The target is a bacterial DUF1285 domain-containing protein.

Target sequence: MVLTEGHPETAGPLEKLARAAADEKLPPLDAWQPAVQKDMGLRISRDGAWHYLGSPIARPSLVRLLSRVMKREGEDFFLVSPVEKLRIEVEDAPFLAVELECAGESQSQRLVFRTNVDDVVIAGKAHPIWVNEDPISGEPAPYIEVRDGLWALINRSVYYELAERVIPSPNRPGQWGVFSEGCFFELGSVDASDCA

Starting minibinder: MKKKVKKELRKFVKELMKEKGFDDEDFENSNNKFLIEFKKILNKDIDEPNEPEIMLFMEMLRLVIEISAFFYKEYKEEKKKKKKKK

Here is the predicted structure of the unmutated complex.
């Protein structure tokens, strides 16, 4: 392990929260074996908003709290309690990354994301970034893993911040990406084929 | 009309919490993160439900109360064990 000199405490506020959250008690979703399964009528749209019967739910504290009991099983998403499992619908990703904090430089860079439900994660081996391409629109759709099997869509403004930090991929010519927590994540190619 | 819905919602929450065994002093002293967030909801988020979504809002509150009761039961059992070791 190489010891860091100079500024060992250069972690910003989000990084401090992400590292402190490692000690958090999470609800024991796997230990709960609810006998009752229902549909909740809840839908999470691509922009991270929660909807009931087409109407948005403006209850951020409730949304944050219930996001802690979300569980994915295959292609299905649920909110789980000790007594019931409620199916919900998710359009794209269950979460939206809405804030980015960058700390460190080069190989010591850490990219820290905060979601619309206040998860805070450091991009790295446990929280990889990946990009899908929409076959119809051709636009990139970037994501980050938040919790086991649950991910966030990286919103447009955060993606622009991320794109300002790209460097050439050390692995594949013509690809560009970012370092975080000792991992390199490819975000795509920079190509003159598209007229802007 | 919104005053009637708000009153019935608070009555629903109060009755359900009583059924689940919450008491004021032990509940207020609990420091589990889920219970802390639940207390914030009880103090702030109940006051103005959206009328078209009142049924979902009640379902969300019921779910939160069920999960909170689980954590509250664990808190009370741990407190009881600490008193016996005194």
């Amino acid at each position: 392990m190489v010891l860091t000199e100079g500024h060992p405490e250069t972690a910003g506020p989000l990084e401090k929260l992400a590292r402190a959250a490692a000690d958090e008690k999470l609800p024991p979703l796997d230990a709960w074996q609810p006998a009752v399964q229902k549909d909740m009528g809840l839908r999470i749209s691509r922009d991270g908003a929660w909807h009931y019967l087409g109407s948005p739910i403006a209850r951020p504290s409730l949304v944050r709290l219930l996001s802690r009991v979300m569980k994915r099983e295959g292609e299905d998403f649920f909110l789980v309690s000790p007594v019931e499992k409620l199916r919900i619908e998710v359009e794209d990703a269950p979460f939206l990354a809405v804030e980015l904090e960058c700390a460190g430089e080069s190989q010591s860079q850490r990219l820290v994301f905060r979601t619309n439900v206040d998860d805070v994660v450091i991009a790295g081996k446990a929280h990889p970034i990946w990009v899908n391409e929409d076959p119809i629109s051709g636009e990139p759709a970037p994501y980050i893993e938040v919790r086991d099997g649950l991910w966030a869509l990286i919103n447009r403004s955060v993606y622009y911040e991320l794109a300002e930090r790209v460097i050439p991929s050390p692995n594949r010519p013509g690809q560009w990406g970012v370092f975080s927590e000792g991992c390199f994540f490819e975000l795509g190619s920079v190509d003159a084929s598209d007229c802007a | 009309m919104k005053k009637k819905v708000k009153k019935e919602l608070r009555k629903f929450v109060k009755e359900l919490m009583k059924e689940k065994g919450f008491d004021d002093e032990d509940f207020e002293n609990s420091n589990n993160k889920f219970l802390i967030e639940f207390k914030k909801i009880l103090n702030k988020d109940i006051d103005e439900p959206n009328e078209p979504e009142i049924m979902l809002f009640m379902e969300m509150l019921r779910l939160v109360i069920e999960i909170s009761a689980f954590f509250y039961k664990e808190y009370k059992e741990e407190k009881k064990k600490k008193k016996k070791k005194k």

Every structure here, and every gain, loss or tie in binding, is computed rather than measured.

## Round 1: L63E and E66L

The starting binder is our first template, the design to beat. With the replacements L63E and E66L, is predicted binding stronger or weaker?

Prediction: Weaker. Binder L63 rests against the target's L66, L79 and L86. Glutamate leaves these leucines for target S81 and E84, putting two negative charges close together. The binder's new L66 keeps target V83 and adds P82. Lost hydrophobic packing and repulsion at position 63 are plausible causes, though neither replacement is tested alone.

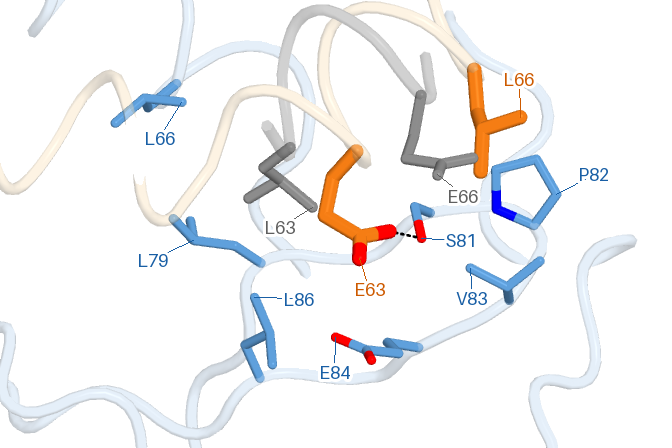
L63E and E66L (old side chains gray, new ones orange) beside target L79, V83, E84 and L86 (blue). Only one of the repeated predictions is pictured each time, with dashes for its possible hydrogen bonds; the text follows the consensus of the predictions, so the two can differ.

## Round 2: V64M and E66G

Would you expect V64M with E66G to be a gain or a loss for binding?

Prediction: Seemingly a loss. Methionine at binder position 64 touches the same target leucines as valine, L65 and L66. Glycine at 66 gives up target V83 and only grazes P82. It also tends to destabilize helices, which may add to the cost.

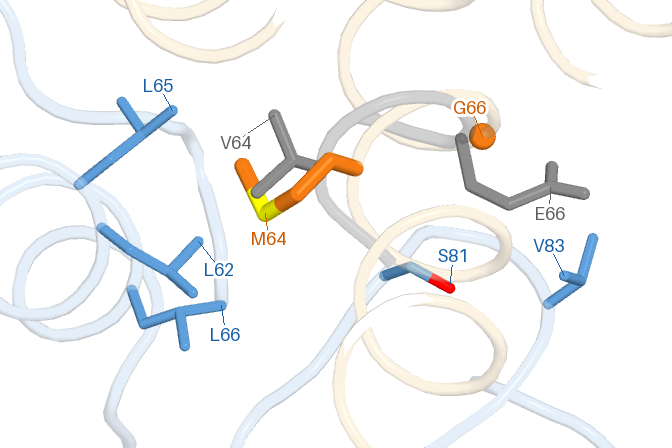
V64M and E66G with target L65, L66 and V83.

## Round 3: P49E and E78P

Your budget covers only variants predicted to improve binding. Does P49E with E78P qualify?

Prediction: It doesn't; computed binding goes down. Binder P49, in a loop, just brushes target R59, while E78 and both new residues have no lasting target contact. Elsewhere, binder D45 loses its hydrogen bond to target S61. Removing a loop proline and putting one into a helix may disturb the backbone.

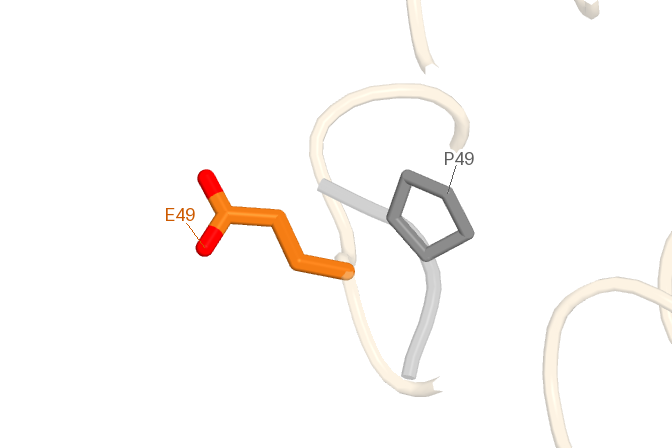
P49E, with the old binder laid onto the new pose and no target residue near enough to draw.

## Round 4: E66I and F70L

Does the variant with E66I and F70L retain less predicted affinity than the template?

Prediction: Yes, far less. In the template, binder E66 lies against target V83, and F70 against P28, W32 and P82. The variant cannot be placed reliably on the target, so its contacts are unknown. An aromatic ring suits tryptophan and prolines, but either replacement could be responsible.

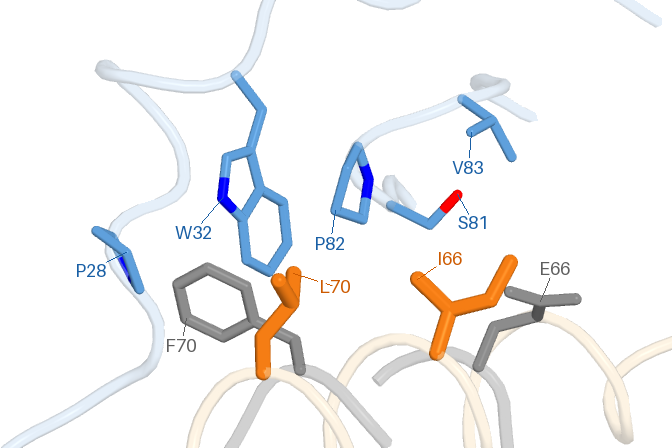
E66I and F70L with target P28, W32, P82 and V83.

## Round 5: E59L and I67F

Pick the word for modelled binding after E59L and I67F: stronger or weaker?

Prediction: Much weaker. Binder E59 starts near the like charge of target E84, while I67 fits against target W32, V69 and S81. No dependable bound arrangement emerges for the variant. Phenylalanine may crowd position 67, or position 59 may need a polar side chain.

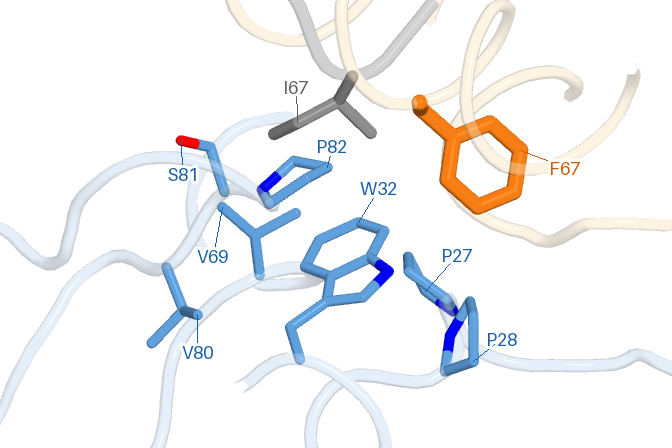
I67F with target W32, V69 and S81.

## Round 6: P52Q and I67V

In your view, is P52Q with I67V a predicted gain or loss?

Prediction: Seemingly a gain, and this variant becomes the template. Binder P52 has no regular partner, whereas glutamine reaches target S55. The smaller valine at 67 keeps target W32, V69 and S81, and binder F34 picks up R68 and V69. The added contacts may help, but the two replacements cannot be credited separately.

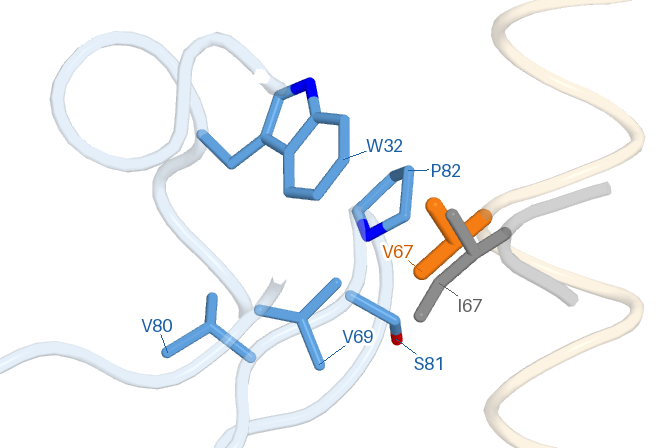
I67V with target W32, V69 and S81.

## Round 7: E66K and F70L

If only predicted improvements are funded, does E66K with F70L qualify?

Prediction: It doesn't; expected binding drops sharply. Template residues E66 and F70 cover target V83, P28 and W32, and the variant's placement is too uncertain to read. This echoes round 4, again without separating the two positions.

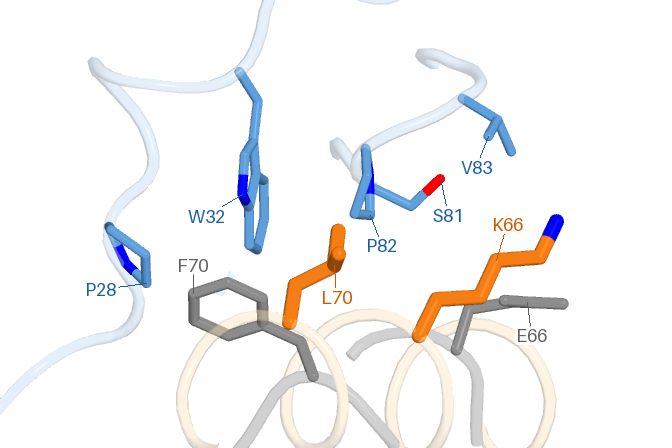
E66K and F70L with target P28, W32 and V83.

## Round 8: E66H

Does E66H alone leave less computed affinity than the template has?

Prediction: Yes, much less. Histidine touches target V83 just as glutamate does, although binder F57 loses contact with target R59. These contacts hardly explain so large a drop, but position 66 is evidently sensitive even with binder F70 intact.

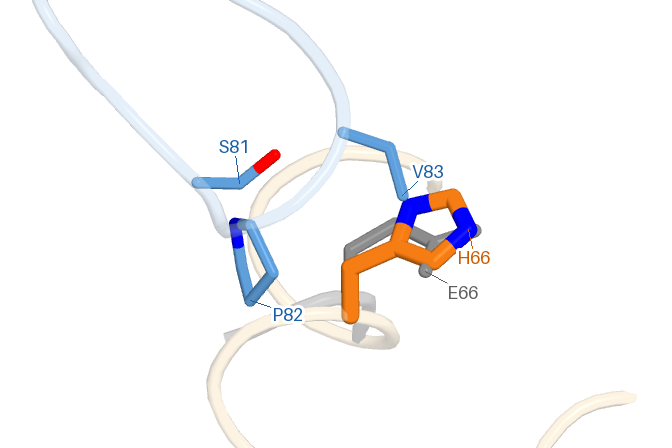
E66H with target S81, P82 and V83.

## Round 9: E59F

Stronger or weaker: which describes predicted binding with E59F?

Prediction: Far weaker. Binder E59 only skims target Y52 and L86, yet with phenylalanine there is no convincing placement on the target. A bulky, nonpolar ring may be hard to accommodate here.

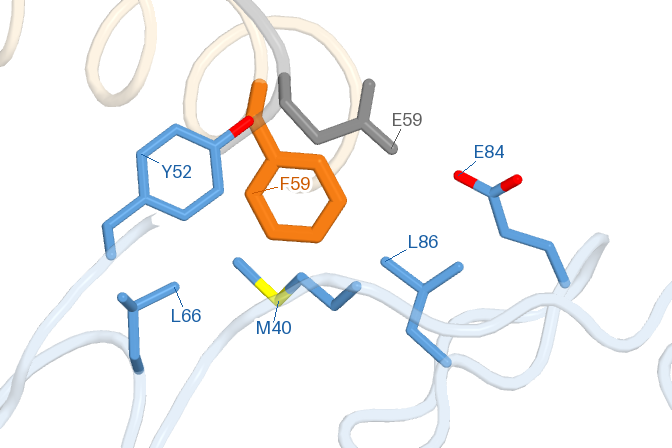
E59F with target Y52, E84 and L86.

## Round 10: M55D and L56F

Would you call M55D with L56F a gain or a loss for modelled binding?

Prediction: Apparently a gain, so both replacements join the template. Binder position 55 shifts from target L53 to Y52. At 56, phenylalanine keeps leucine's contacts with target Y52, I57 and L62 and adds M40. The larger ring plausibly fills this hydrophobic patch better, though the aspartate may also contribute.

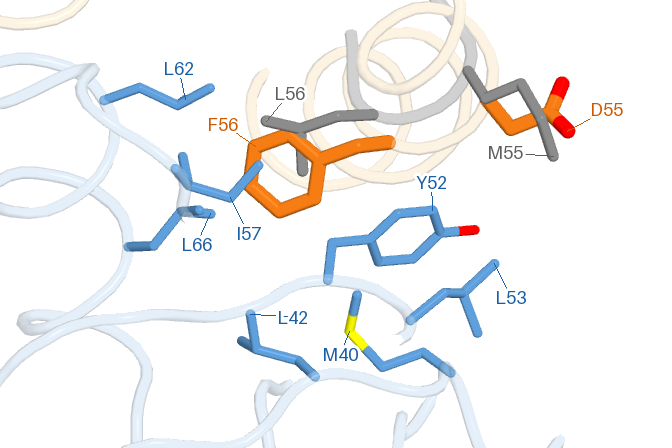
M55D and L56F with target M40, Y52, L53, I57 and L62.

## Round 11: F57L

There is money only for an expected rise in binding. Does F57L qualify?

Prediction: It qualifies; predicted binding goes up, and F57L is carried forward. Binder F57 presses against target R59 and L62, which leucine only brushes. Farther along the helix, binder F71 gains target K25. The local contacts don't explain the improvement; perhaps the smaller side chain lets the helix settle better.

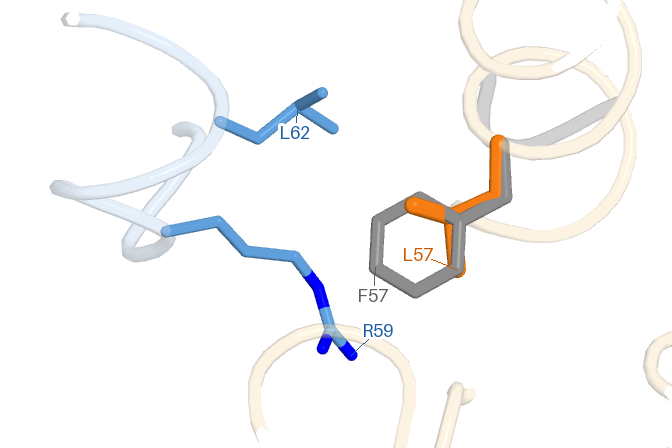
F57L with target R59 and L62.

## Round 12: M60S and F71V

Does the variant with M60S and F71V retain less modelled affinity than the template?

Prediction: No, about the same, so the template stays. Binder M60 contacts target M40, L66 and L79, while serine contacts L62 and L66. At 71, phenylalanine meets target K25 and P27, but valine scarcely reaches P27. New packing by binder F56, E59 and F70 may compensate.

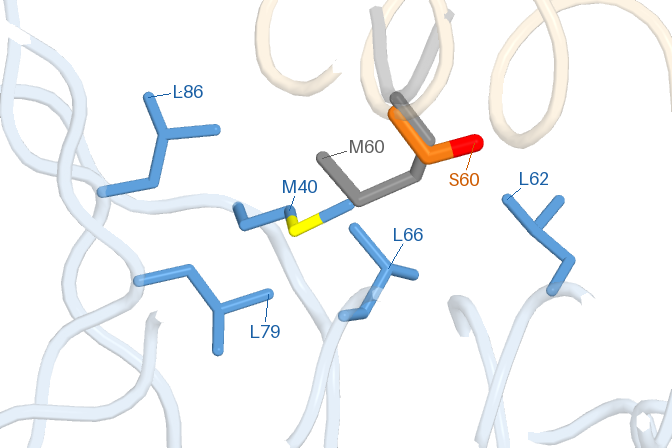
M60S with target M40, L62, L66 and L79.

## Round 13: E59K

Choose a word for computed binding with E59K: stronger or weaker?

Prediction: Neither; about equal, and the template keeps E59. Glutamate forms a salt bridge with target K38. Lysine instead hydrogen-bonds to target Y52, as binder D55 now does too. Trading polar partners may explain why the charge reversal is tolerated.

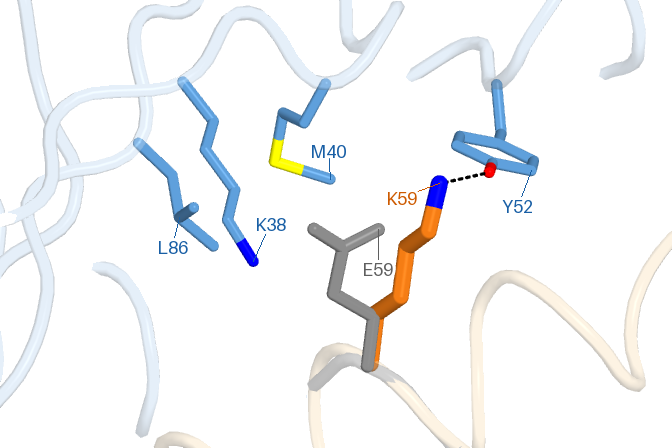
E59K with target K38 and Y52.

## Round 14: E59Q and F71S

Do you expect a gain or a loss from E59Q with F71S?

Prediction: Seemingly a loss. Glutamine swaps the salt bridge to target K38 for a hydrogen bond to Y52, and serine at 71 lets go of target K25 and P27. Since a similar swap is neutral in round 13, suspicion falls on F71S. The valine in round 12 may preserve some nonpolar cover that serine lacks, but neither is tested alone.

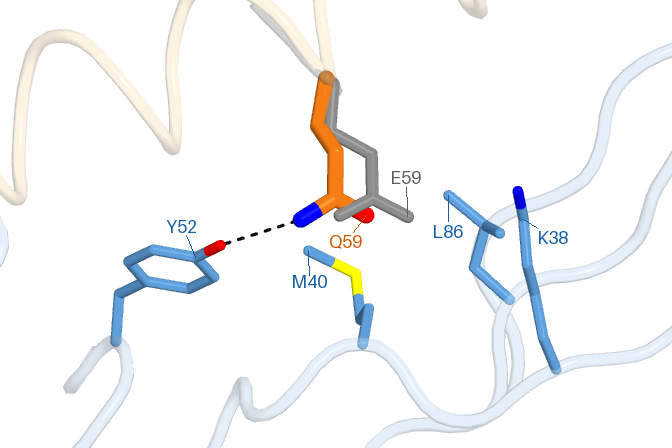
E59Q with target K38 and Y52.

## Round 15: F56H and L63Y

On a budget reserved for predicted gains, does F56H with L63Y qualify?

Prediction: It doesn't; modelled binding falls steeply. Histidine at binder position 56 keeps target Y52 but loses M40 and I57. Tyrosine at 63 keeps target L79, V80 and L86, adds S81 and E84, and hydrogen-bonds to the target backbone. Meanwhile, binder D47 and Q52 lose hydrogen bonds to target R59 and S55. The polar histidine may suit its patch poorly, or the larger tyrosine may shift the helix.

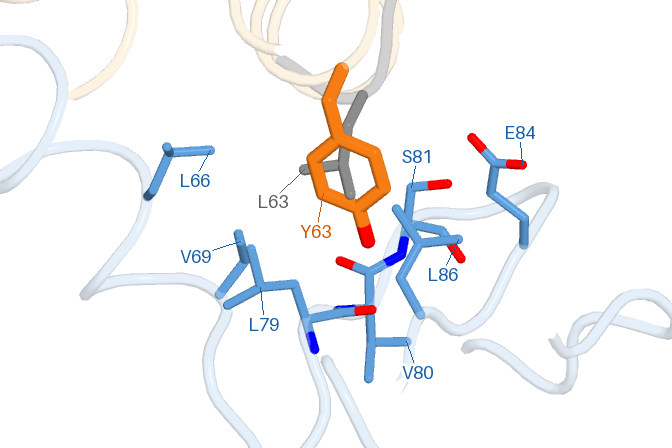
L63Y with target L79, V80, S81 and L86.

## What the predictions favor

The best design is the template from round 11. It carries P52Q, M55D, L56F, F57L and I67V, and is predicted to bind far better than the starting binder.

Final sequence: MKKKVKKELRKFVKELMKEKGFDDEDFENSNNKFLIEFKKILNKDIDEPNEQEIDFLMEMLRLVIEVSAFFYKEYKEEKKKKKKKK

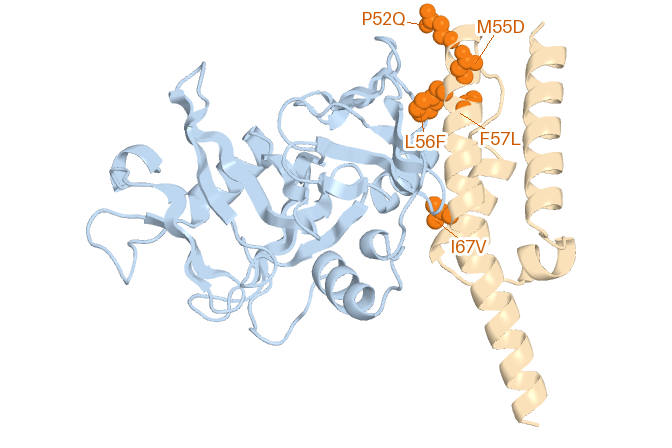
The final complex, with the target pale blue, the binder pale orange and the changed side chains as orange spheres.

The predictions favor a hydrophobic face on the binder's fourth helix: F56 against target M40, Y52 and I57; L63 against L79, V80 and L86; a compact V67 against W32 and V69; and aromatic F70 against P28 and W32. Leucine is preferred to phenylalanine at 57. Binder M60 and F71 extend this face, though they tolerate serine and valine as a pair. From the third helix, the unvaried F34 and I41 cover target L65.

Polar contacts surround this core. Binder Q52 meets target S55, binder D45, D47 and E53 engage target R59, and binder K33 and E74 pair with target E24 and K25. Position 59 accepts glutamate or lysine, while every variant that replaces E66 fares worse.

The predictions argue directly against E59F and E66H. On the less certain evidence of paired replacements, they also discourage histidine at 56, glutamate or tyrosine at 63, phenylalanine at 67, leucine at 70, serine at 71, and new glycine or proline in the binding helix.